Minibinder variants against 5-hydroxyisourate hydrolase

The target was 5-hydroxyisourate hydrolase: MTQVVTISTHVLNTATGKPQKGVPVKLEVLTGNGSTWDQVSAESIETNSDGRIDSPFKHTLAVNENTATFRLRFETKDASVFYPYVEIVFVVQRTTGEDKQHLHIPLLLSPYAYSTYRGS

The starting minibinder was: SSELDRALAEEAREYRRETGREDLTQEDLALIAARLARREPNADPRAVFRAYRRRFYRHLGDLGVSPGEIAEFLRFIYRLILQVQALARQ

Predicted structure:
């Protein structure tokens, strides 16, 4: 059974206390024996007025794949000179007996710091 | 109620008004923590955290966040308070 993994995000500006609009975001998946990043979507998606992407990224785990390694890339130069971009790499493990799973990976950004956590 | 409890209530109310969001998600709650920490950069971060936990622990449970995930999220919130307070003091 394949498993569809959906990944959403939310860019929050902790210096202003508000969502961050207009941040290009893309998702990549590690392939080629752990040496190549492939784009999950053809284009970056910009965050909307709520700081979110309008549709989650989707990637399908093949029947023989128990894990996938992803990289979210945020183009943050317009929100932070110090961080022209931020990349968050994480591993997703197949959930047994499920045909889908969802992860939420927000970016909390300020001029000289950032944080992330795994949401629901 | 304490001064920090009052300040937190004000920031939560203002956040709803500014964003138009009535149903606050986990991410909204994180941003409200940042707002309180920015507003109170010199307050004891443990006191800020305790006021936050008092107000939002039940809300996190009502969102369906598991107890283990709540614990992890609250550890993240404490670190966020420290970071934002330090930034606001600059």
């Amino acid at each position: 059974m394949t498993q569809v993994v959906t990944i959403s995000t939310h860019v929050l500006n902790t210096a202003t206390g508000k969502p961050q609009k207009g941040v290009p975001v893309k998702l990549e998946v590690l392939t080629g024996n752990g040496s190549t990043w492939d784009q999950v979507s053809a284009e970056s998606i910009e965050t909307n007025s709520d700081g979110r992407i309008d549709s989650p990224f989707k990637h399908t785990l093949a029947v023989n794949e128990n894990t996938a390694t992803f990289r979210l890339r945020f183009e943050t130069k317009d929100a932070s000179v110090f961080y022209p971009y931020v990349e968050i790499v994480f591993v997703v493990q197949r959930t047994t007996g499920e045909d889908k799973q969802h992860l939420h990976i927000p970016l909390l950004l300020s001029p000289y710091a950032y944080s992330t956590y795994r949401g629901s | 109620s304490s001064e920090l409890d009052r300040a937190l209530a004000e920031e939560a109310r203002e956040y709803r008004r500014e964003t138009g969001r009535e149903d606050l998600t986990q991410e909204d709650l994180a941003l409200i923590a940042a707002r309180l920490a920015r507003r109170e950069p010199n307050a004891d971060p443990r006191a800020v955290f305790r006021a936050y936990r008092r107000r939002f622990y039940r809300h996190l449970g009502d969102l369906g966040v598991s107890p283990g995930e709540i614990a992890e999220f609250l550890r993240f919130i404490y670190r966020l308070i420290l970071q934002v307070q330090a930034l606001a003091r600059q």

Every structure and binding effect described here was a computational prediction, not a measurement.

1. Under E27S and R38H, predicted interaction with the target was essentially unaffected, and the starting design remained the parent. Both substitutions lay in binder helix 2. Serine kept the glutamate's hydrogen bond to target H104 and added one to H10, but no longer reached L12 or P106. Histidine held the backbone of target A15 while releasing T16. Elsewhere, binder D28 gained a salt bridge to target R52, so gains and losses may have cancelled.

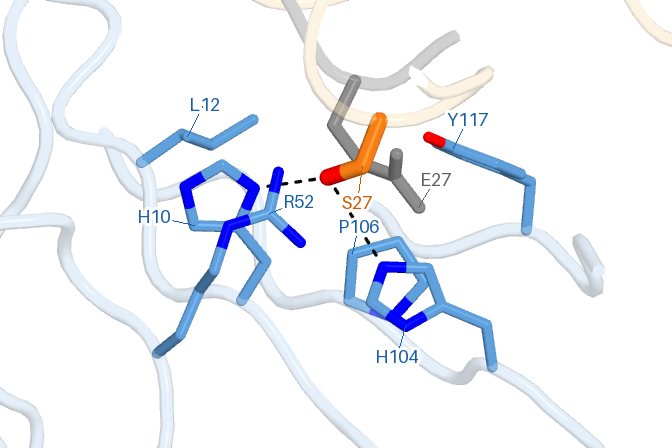
E27S beside target H10, L12, H104 and P106, with the old side chain gray, the new one orange and target residues blue. Each close-up shows one of several predicted models, with close polar atoms joined by dashes; the discussion ignores those that don't recur across predictions.

2. With E27D and R38L, predicted binding improved greatly, and this design became the parent. The shorter carboxylate hydrogen-bonded to target H10 and Y117 as well as H104, suggesting a better fit among these polar side chains. Leucine gave up the arginine's bonds to the backbone of target A15 and T16 but still rested against A15, a reasonable partner for a nonpolar group. Neither substitution was tested alone.

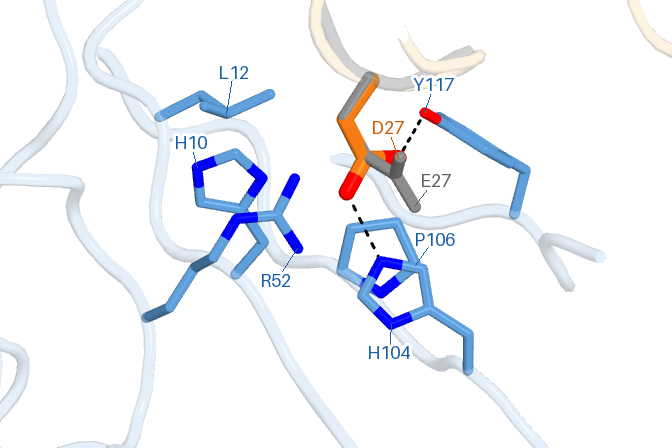
E27D among target H10, H104, P106 and Y117.

3. Relative to the parent, Q26E, A30R and A34G in helix 2 made a far poorer predicted binder. It could not be placed reliably, leaving no new contacts to interpret. In the parent, binder Q26 had hydrogen-bonded to target S120, A30 had lain near target L108 and Y117, and A34 had touched target T14. Crowding by arginine and a helix loosened by glycine were both plausible causes.

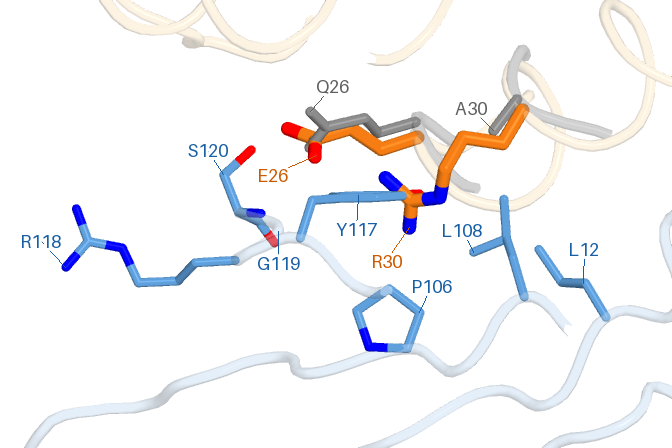
Q26E and A30R laid onto the parent's pose, near target L108, Y117 and S120.

4. Under E18Y and T25D, the modelled interaction was favoured, and both substitutions were carried forward. In binder helix 1, tyrosine lay against target K18, replacing the glutamate's salt bridge. In the following binder loop, aspartate turned a hydrogen bond with target R52 into a salt bridge. The ring may have suited the lysine's aliphatic stem, and the acid the arginine's charge. Binder L31 also gained contact with target T14 and P19.

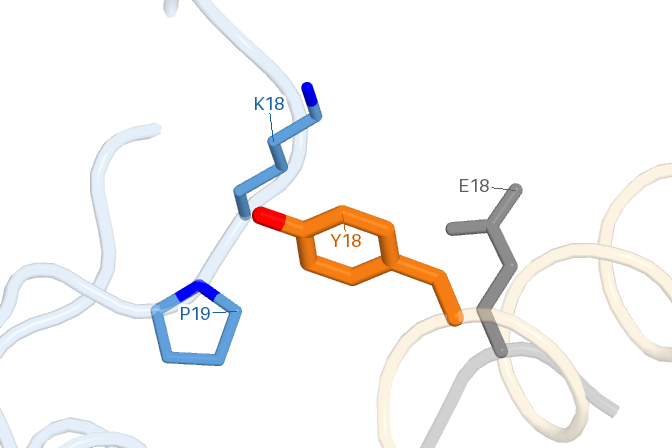
E18Y next to target K18 and P19.

5. With D27V and F76I, computed binding weakened sharply. Valine still sat against target H10, L12, H104 and P106, but could make none of the aspartate's side-chain hydrogen bonds. In binder helix 4, isoleucine retained target Y117 while losing L108 and S115. Filling the space by the histidines was probably insufficient without a polar partner, though the smaller residue at 76 may have contributed.

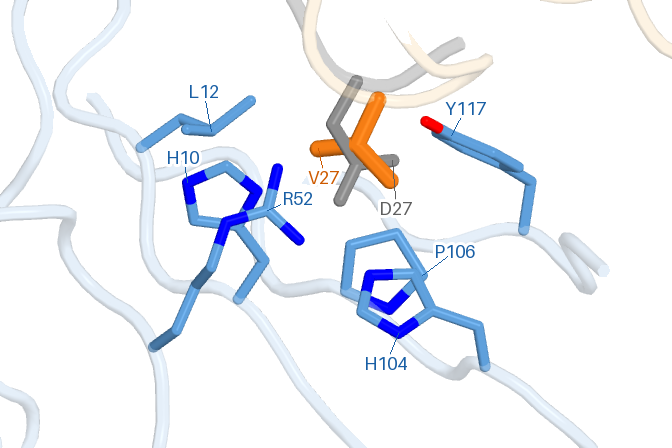
D27V facing target H10, L12, H104 and Y117.

6. Compared with the parent, D28A, R35E and E69N gave a much poorer binder in the prediction. Binder D28 and E69 had only grazed target R52 and R118, respectively. Glutamate at 35 stayed against target G17 but could not donate the arginine's hydrogen bond to its backbone, and binder L38 came away from target A15 and T16. A looser hold on that loop was a likely cost, perhaps compounded by removing acids near the target's arginines.

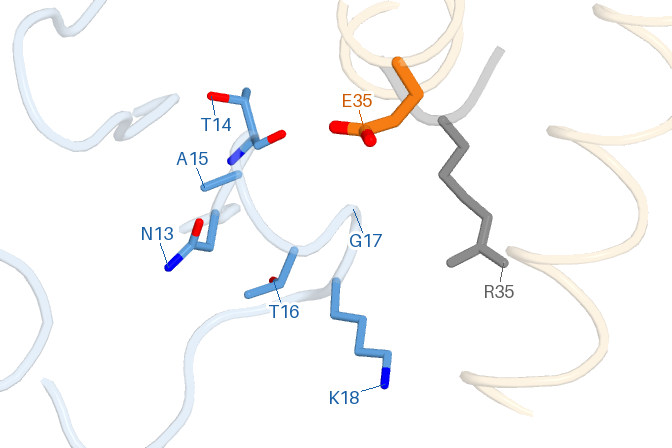
R35E alongside target A15, T16 and G17.

7. Under L38A and F73L, interaction was predicted to be strongly disfavoured. Alanine fell short of target A15 and T16, which the leucine had covered, and leucine at 73 in helix 4 lost the phenylalanine's contact with target Y117. Both side chains appeared too small to bridge the gap, although their separate costs could not be resolved.

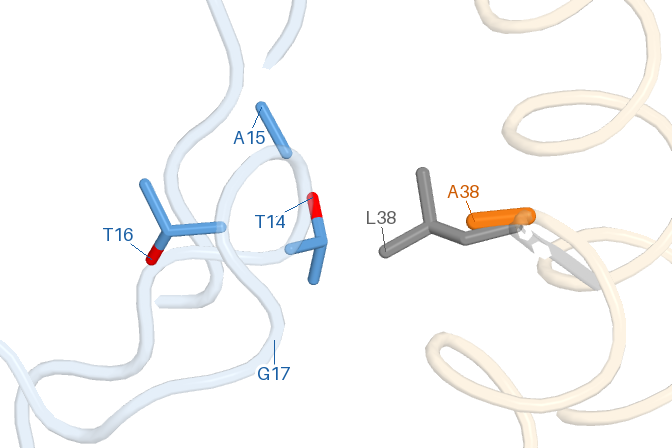
L38A opposite target A15 and T16.

8. With A30V and L38K, modelled binding fell steeply. Valine extended the alanine's contact with target Y117 to L12 and L108, whereas lysine only brushed target A15 and T16. Trading the leucine's nonpolar contact for an unpaired charge seemed the likelier problem, but binder Q26 also lost its hydrogen bond to the backbone of target S120.

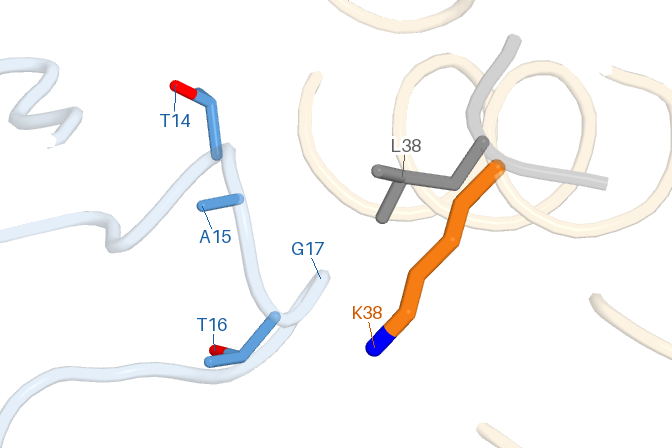
L38K by the target loop from T14 to G17.

9. Relative to the parent, Y18Q and L38N made a poorer predicted binder. Glutamine scarcely reached target K18, where the tyrosine had lain. Asparagine left target A15 and T16 and hydrogen-bonded to the backbone of T14. That bond apparently did not repay the lost packing, and the parent's salt bridge from binder R21 to target D50 disappeared as well.

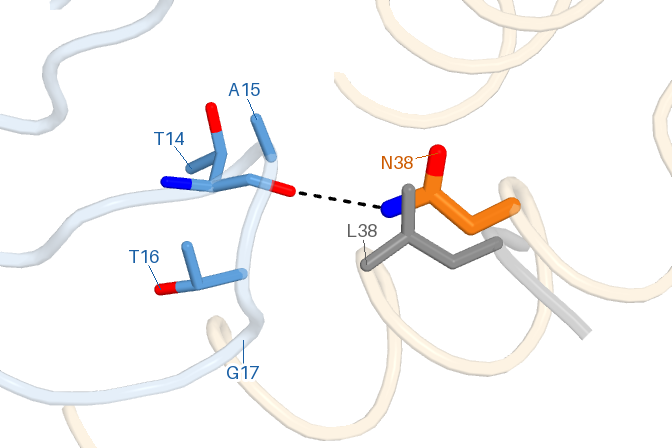
L38N near target T14, A15 and T16.

10. Under L31P, F73V and V84M, the computed interaction was heavily disfavoured, and no dependable arrangement of the complex emerged. Binder L31 had nestled among target L12, T14, G17, K18 and P19, while F73 had met target Y117 and V84 had been peripheral. Proline could have disrupted both that patch and helix 2 itself, but there were no contacts to confirm this.

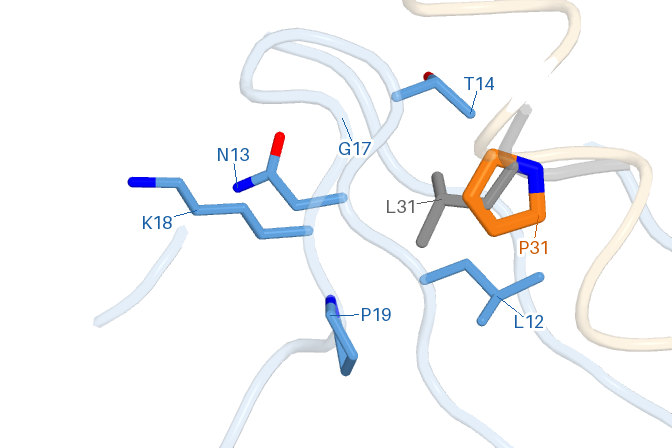
L31P laid onto the parent's pose, with target L12, T14, G17, K18 and P19.

11. With A30W, R35Q and L38T, predicted binding weakened greatly. Tryptophan spread across target P106 to L108 and S115 to Y117, glutamine moved its backbone hydrogen bond from target G17 to T14, and threonine made no lasting contact. Binder R21 and Q26 lost their bonds to target D50 and S120, respectively. The bulky indole may have gained its surface by displacing its neighbours.

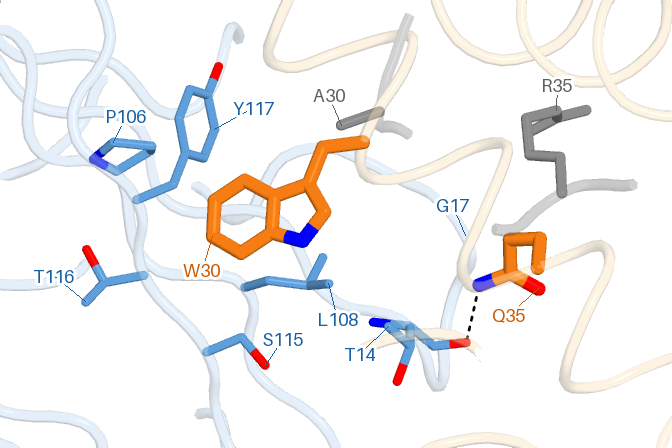
A30W and R35Q with target T14, G17, L108 and Y117.

12. Against the parent, D25E and D27P gave a far poorer binder in the model. Glutamate preserved the salt bridge to target R52, which pointed to position 27 as the main cause. Proline there touched target H10 and H104 without hydrogen-bonding to either, and it lost L12, P106 and Y117.

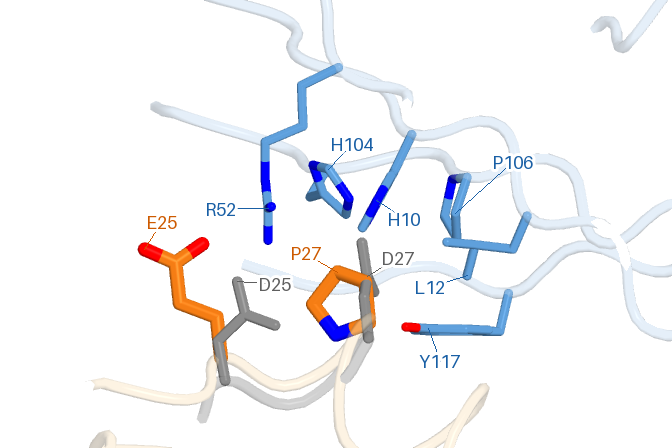
D27P and D25E near target H10, R52, H104 and Y117.

13. Under Y18E, D27L and V84S, predicted interaction was strongly disfavoured. Leucine lay against target H10, H104 and Y117, offering hydrocarbon where aspartate had supplied hydrogen bonds, probably the same mismatch as with valine. Glutamate at 18 only skimmed target K18, without recovering its original salt bridge, and serine at 84 lost a marginal contact with target T14. Binder Q26 also let go of target Y117 and S120.

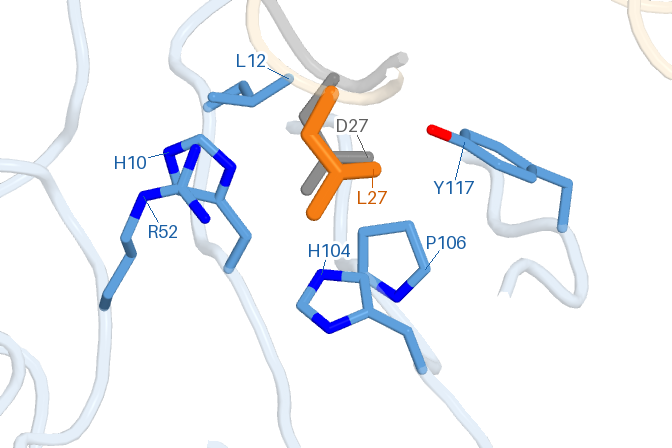
D27L among target H10, H104, P106 and Y117.

14. With D25P and L38K, computed binding dropped sharply. Proline removed the salt bridge from position 25 to target R52, although binder D28 formed one instead. Lysine this time hydrogen-bonded to the backbone of target A15, in place of the leucine's packing against A15 and T16. As with asparagine, a polar link to this loop seemed a poor exchange, though the proline may have shared the blame.

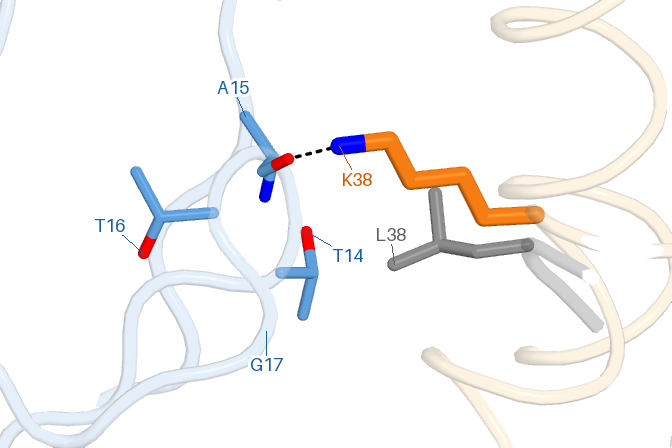
L38K beside target T14, A15 and T16.

15. Relative to the parent, D27G and V65E made a much poorer predicted binder. Glycine offered only a backbone hydrogen bond to target Y117, leaving H10 and H104 without the carboxylate, and may also have made helix 2 more flexible. Glutamate at 65, in a binder loop, gained a hydrogen bond to target S120 that evidently did not compensate.

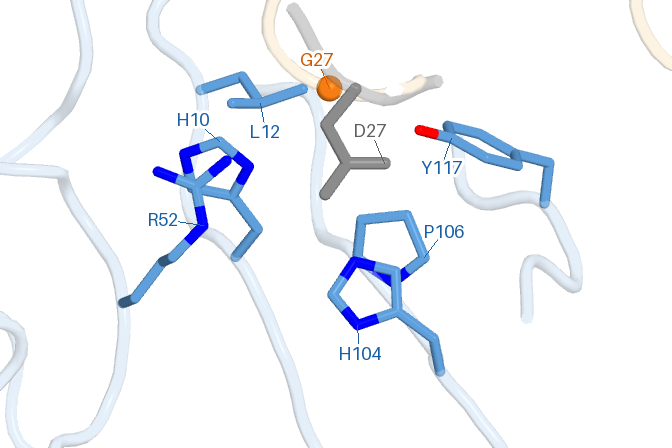
D27G opposite target H10, H104 and Y117.

16. Under R21Y, D27F and L31Y, the modelled interaction was greatly disfavoured. The binder's position was too uncertain for its contacts to explain why. The substitutions removed the charge that had paired with target D50 and the carboxylate that had engaged target H10, H104 and Y117. Aromatic rings at 27 and 31 may also have been too large for these closely fitted sites.

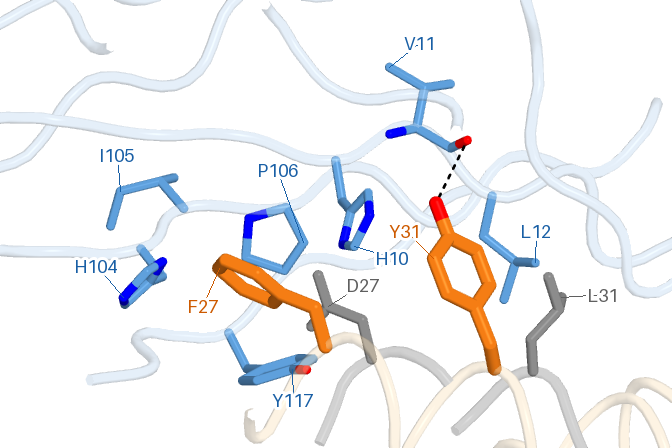
D27F and L31Y laid onto the parent's pose, by target H10, L12, H104 and Y117.

17. With T19M, A30V and F76L, predicted binding improved, and this design became the parent. Methionine in helix 1 kept the threonine's contact with target P19. Valine again reached target L12, L108 and Y117, while leucine at 76 held S115 and Y117 but released L108, so helix 2 may have taken over that hydrophobic surface from helix 4. Binder E69 gained a salt bridge to target R118. No single substitution could be credited, but the tolerance of valine strengthened the case against L38K in design 8.

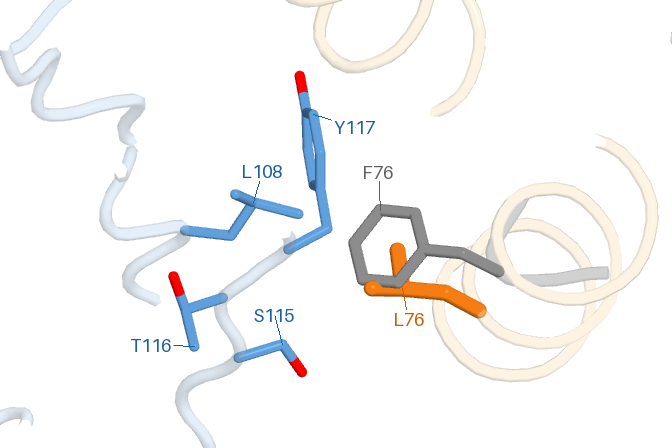
F76L against target L108, S115 and Y117.

18. Compared with this parent, Q26H, V30L and L31D gave a far poorer predicted binder, which sat differently on the target. Aspartate at 31 abandoned the leucine's patch around target L12 and P19 for H10, H104, Y117 and R52. Leucine at 30 shifted toward target R118 and G119, and histidine lost the glutamine's hold on Y117 and S120. The added carboxylate may have competed for the site of binder D27, pulling helix 2 out of register.

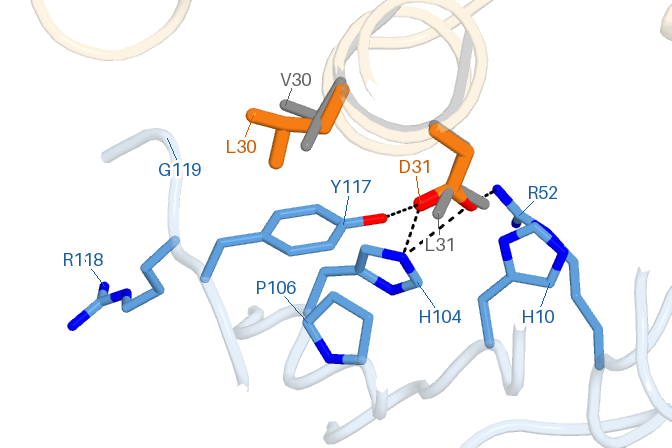
L31D and V30L, with the parent laid onto the new pose, near target H10, R52, H104 and Y117.

19. Under R21P and Q26T, interaction was predicted to be disfavoured. Threonine kept the glutamine's contacts with target Y117 and S120 and added hydrogen bonds through its own backbone. Proline removed a like charge near target R52 but also the salt bridge to D50, and binder Y18 slipped off target K18. Those losses made the loop substitution the more probable cause.

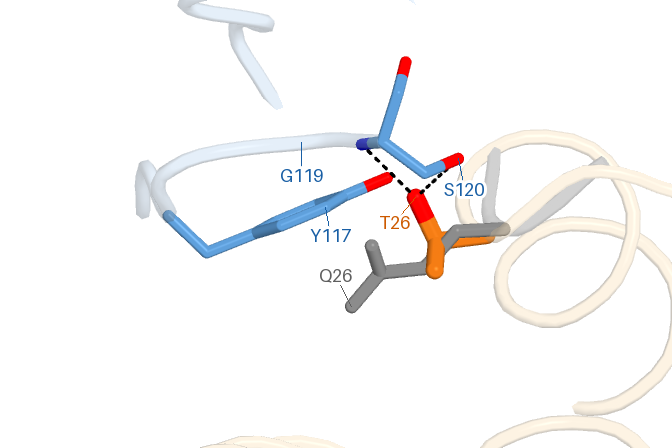
Q26T beside target Y117, G119 and S120.

Design 17 was the best overall and was predicted to bind far better than the start, with a confidently modelled interface. It carried E18Y, T19M, T25D, E27D, A30V, R38L and F76L.

Its sequence was: SSELDRALAEEAREYRRYMGREDLDQDDLVLIAARLALREPNADPRAVFRAYRRRFYRHLGDLGVSPGEIAEFLRLIYRLILQVQALARQ

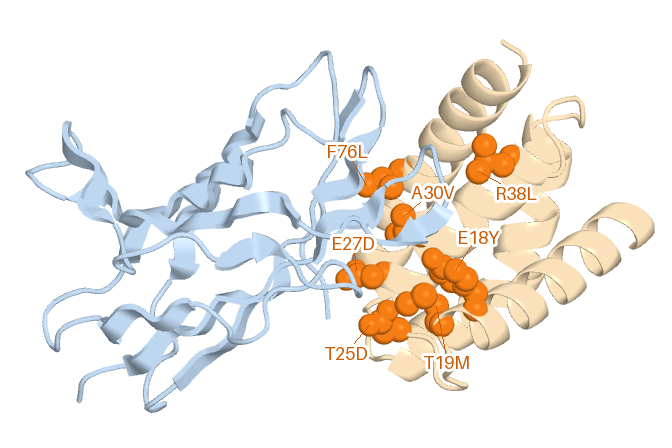
The whole final complex, with the target pale blue, the binder pale orange and side chains that differ from the start as orange spheres.

The predictions favoured an interface centred on binder helix 2, although each positional preference was an inference from substitutions made in groups. The clearest was for aspartate at 27, a short hydrogen-bonding partner for target H10, H104 and Y117. Around it, they favoured modest nonpolar side chains: valine or alanine at 30 near target L108 and Y117, leucine at 31 against target L12 and G17 to P19, and leucine at 38 by target A15 and T16.

Toward the edges, the preferred designs paired binder R21 with target D50 and binder D25 with target R52, laid a tyrosine at 18 along target K18, and kept hydrogen-bond donors at 26 and 35 for target S120 and the G17 backbone. Helix 4 covered target Y117 with phenylalanine at 73 and leucine or phenylalanine at 76.

The predictions went against designs with a hydrophobic residue or glycine at 27, a very bulky residue at 30, an acid at 31 or 35, a small or polar replacement for leucine at 38, or proline in helix 2 or the loop before it. New contacts elsewhere did not rescue those designs.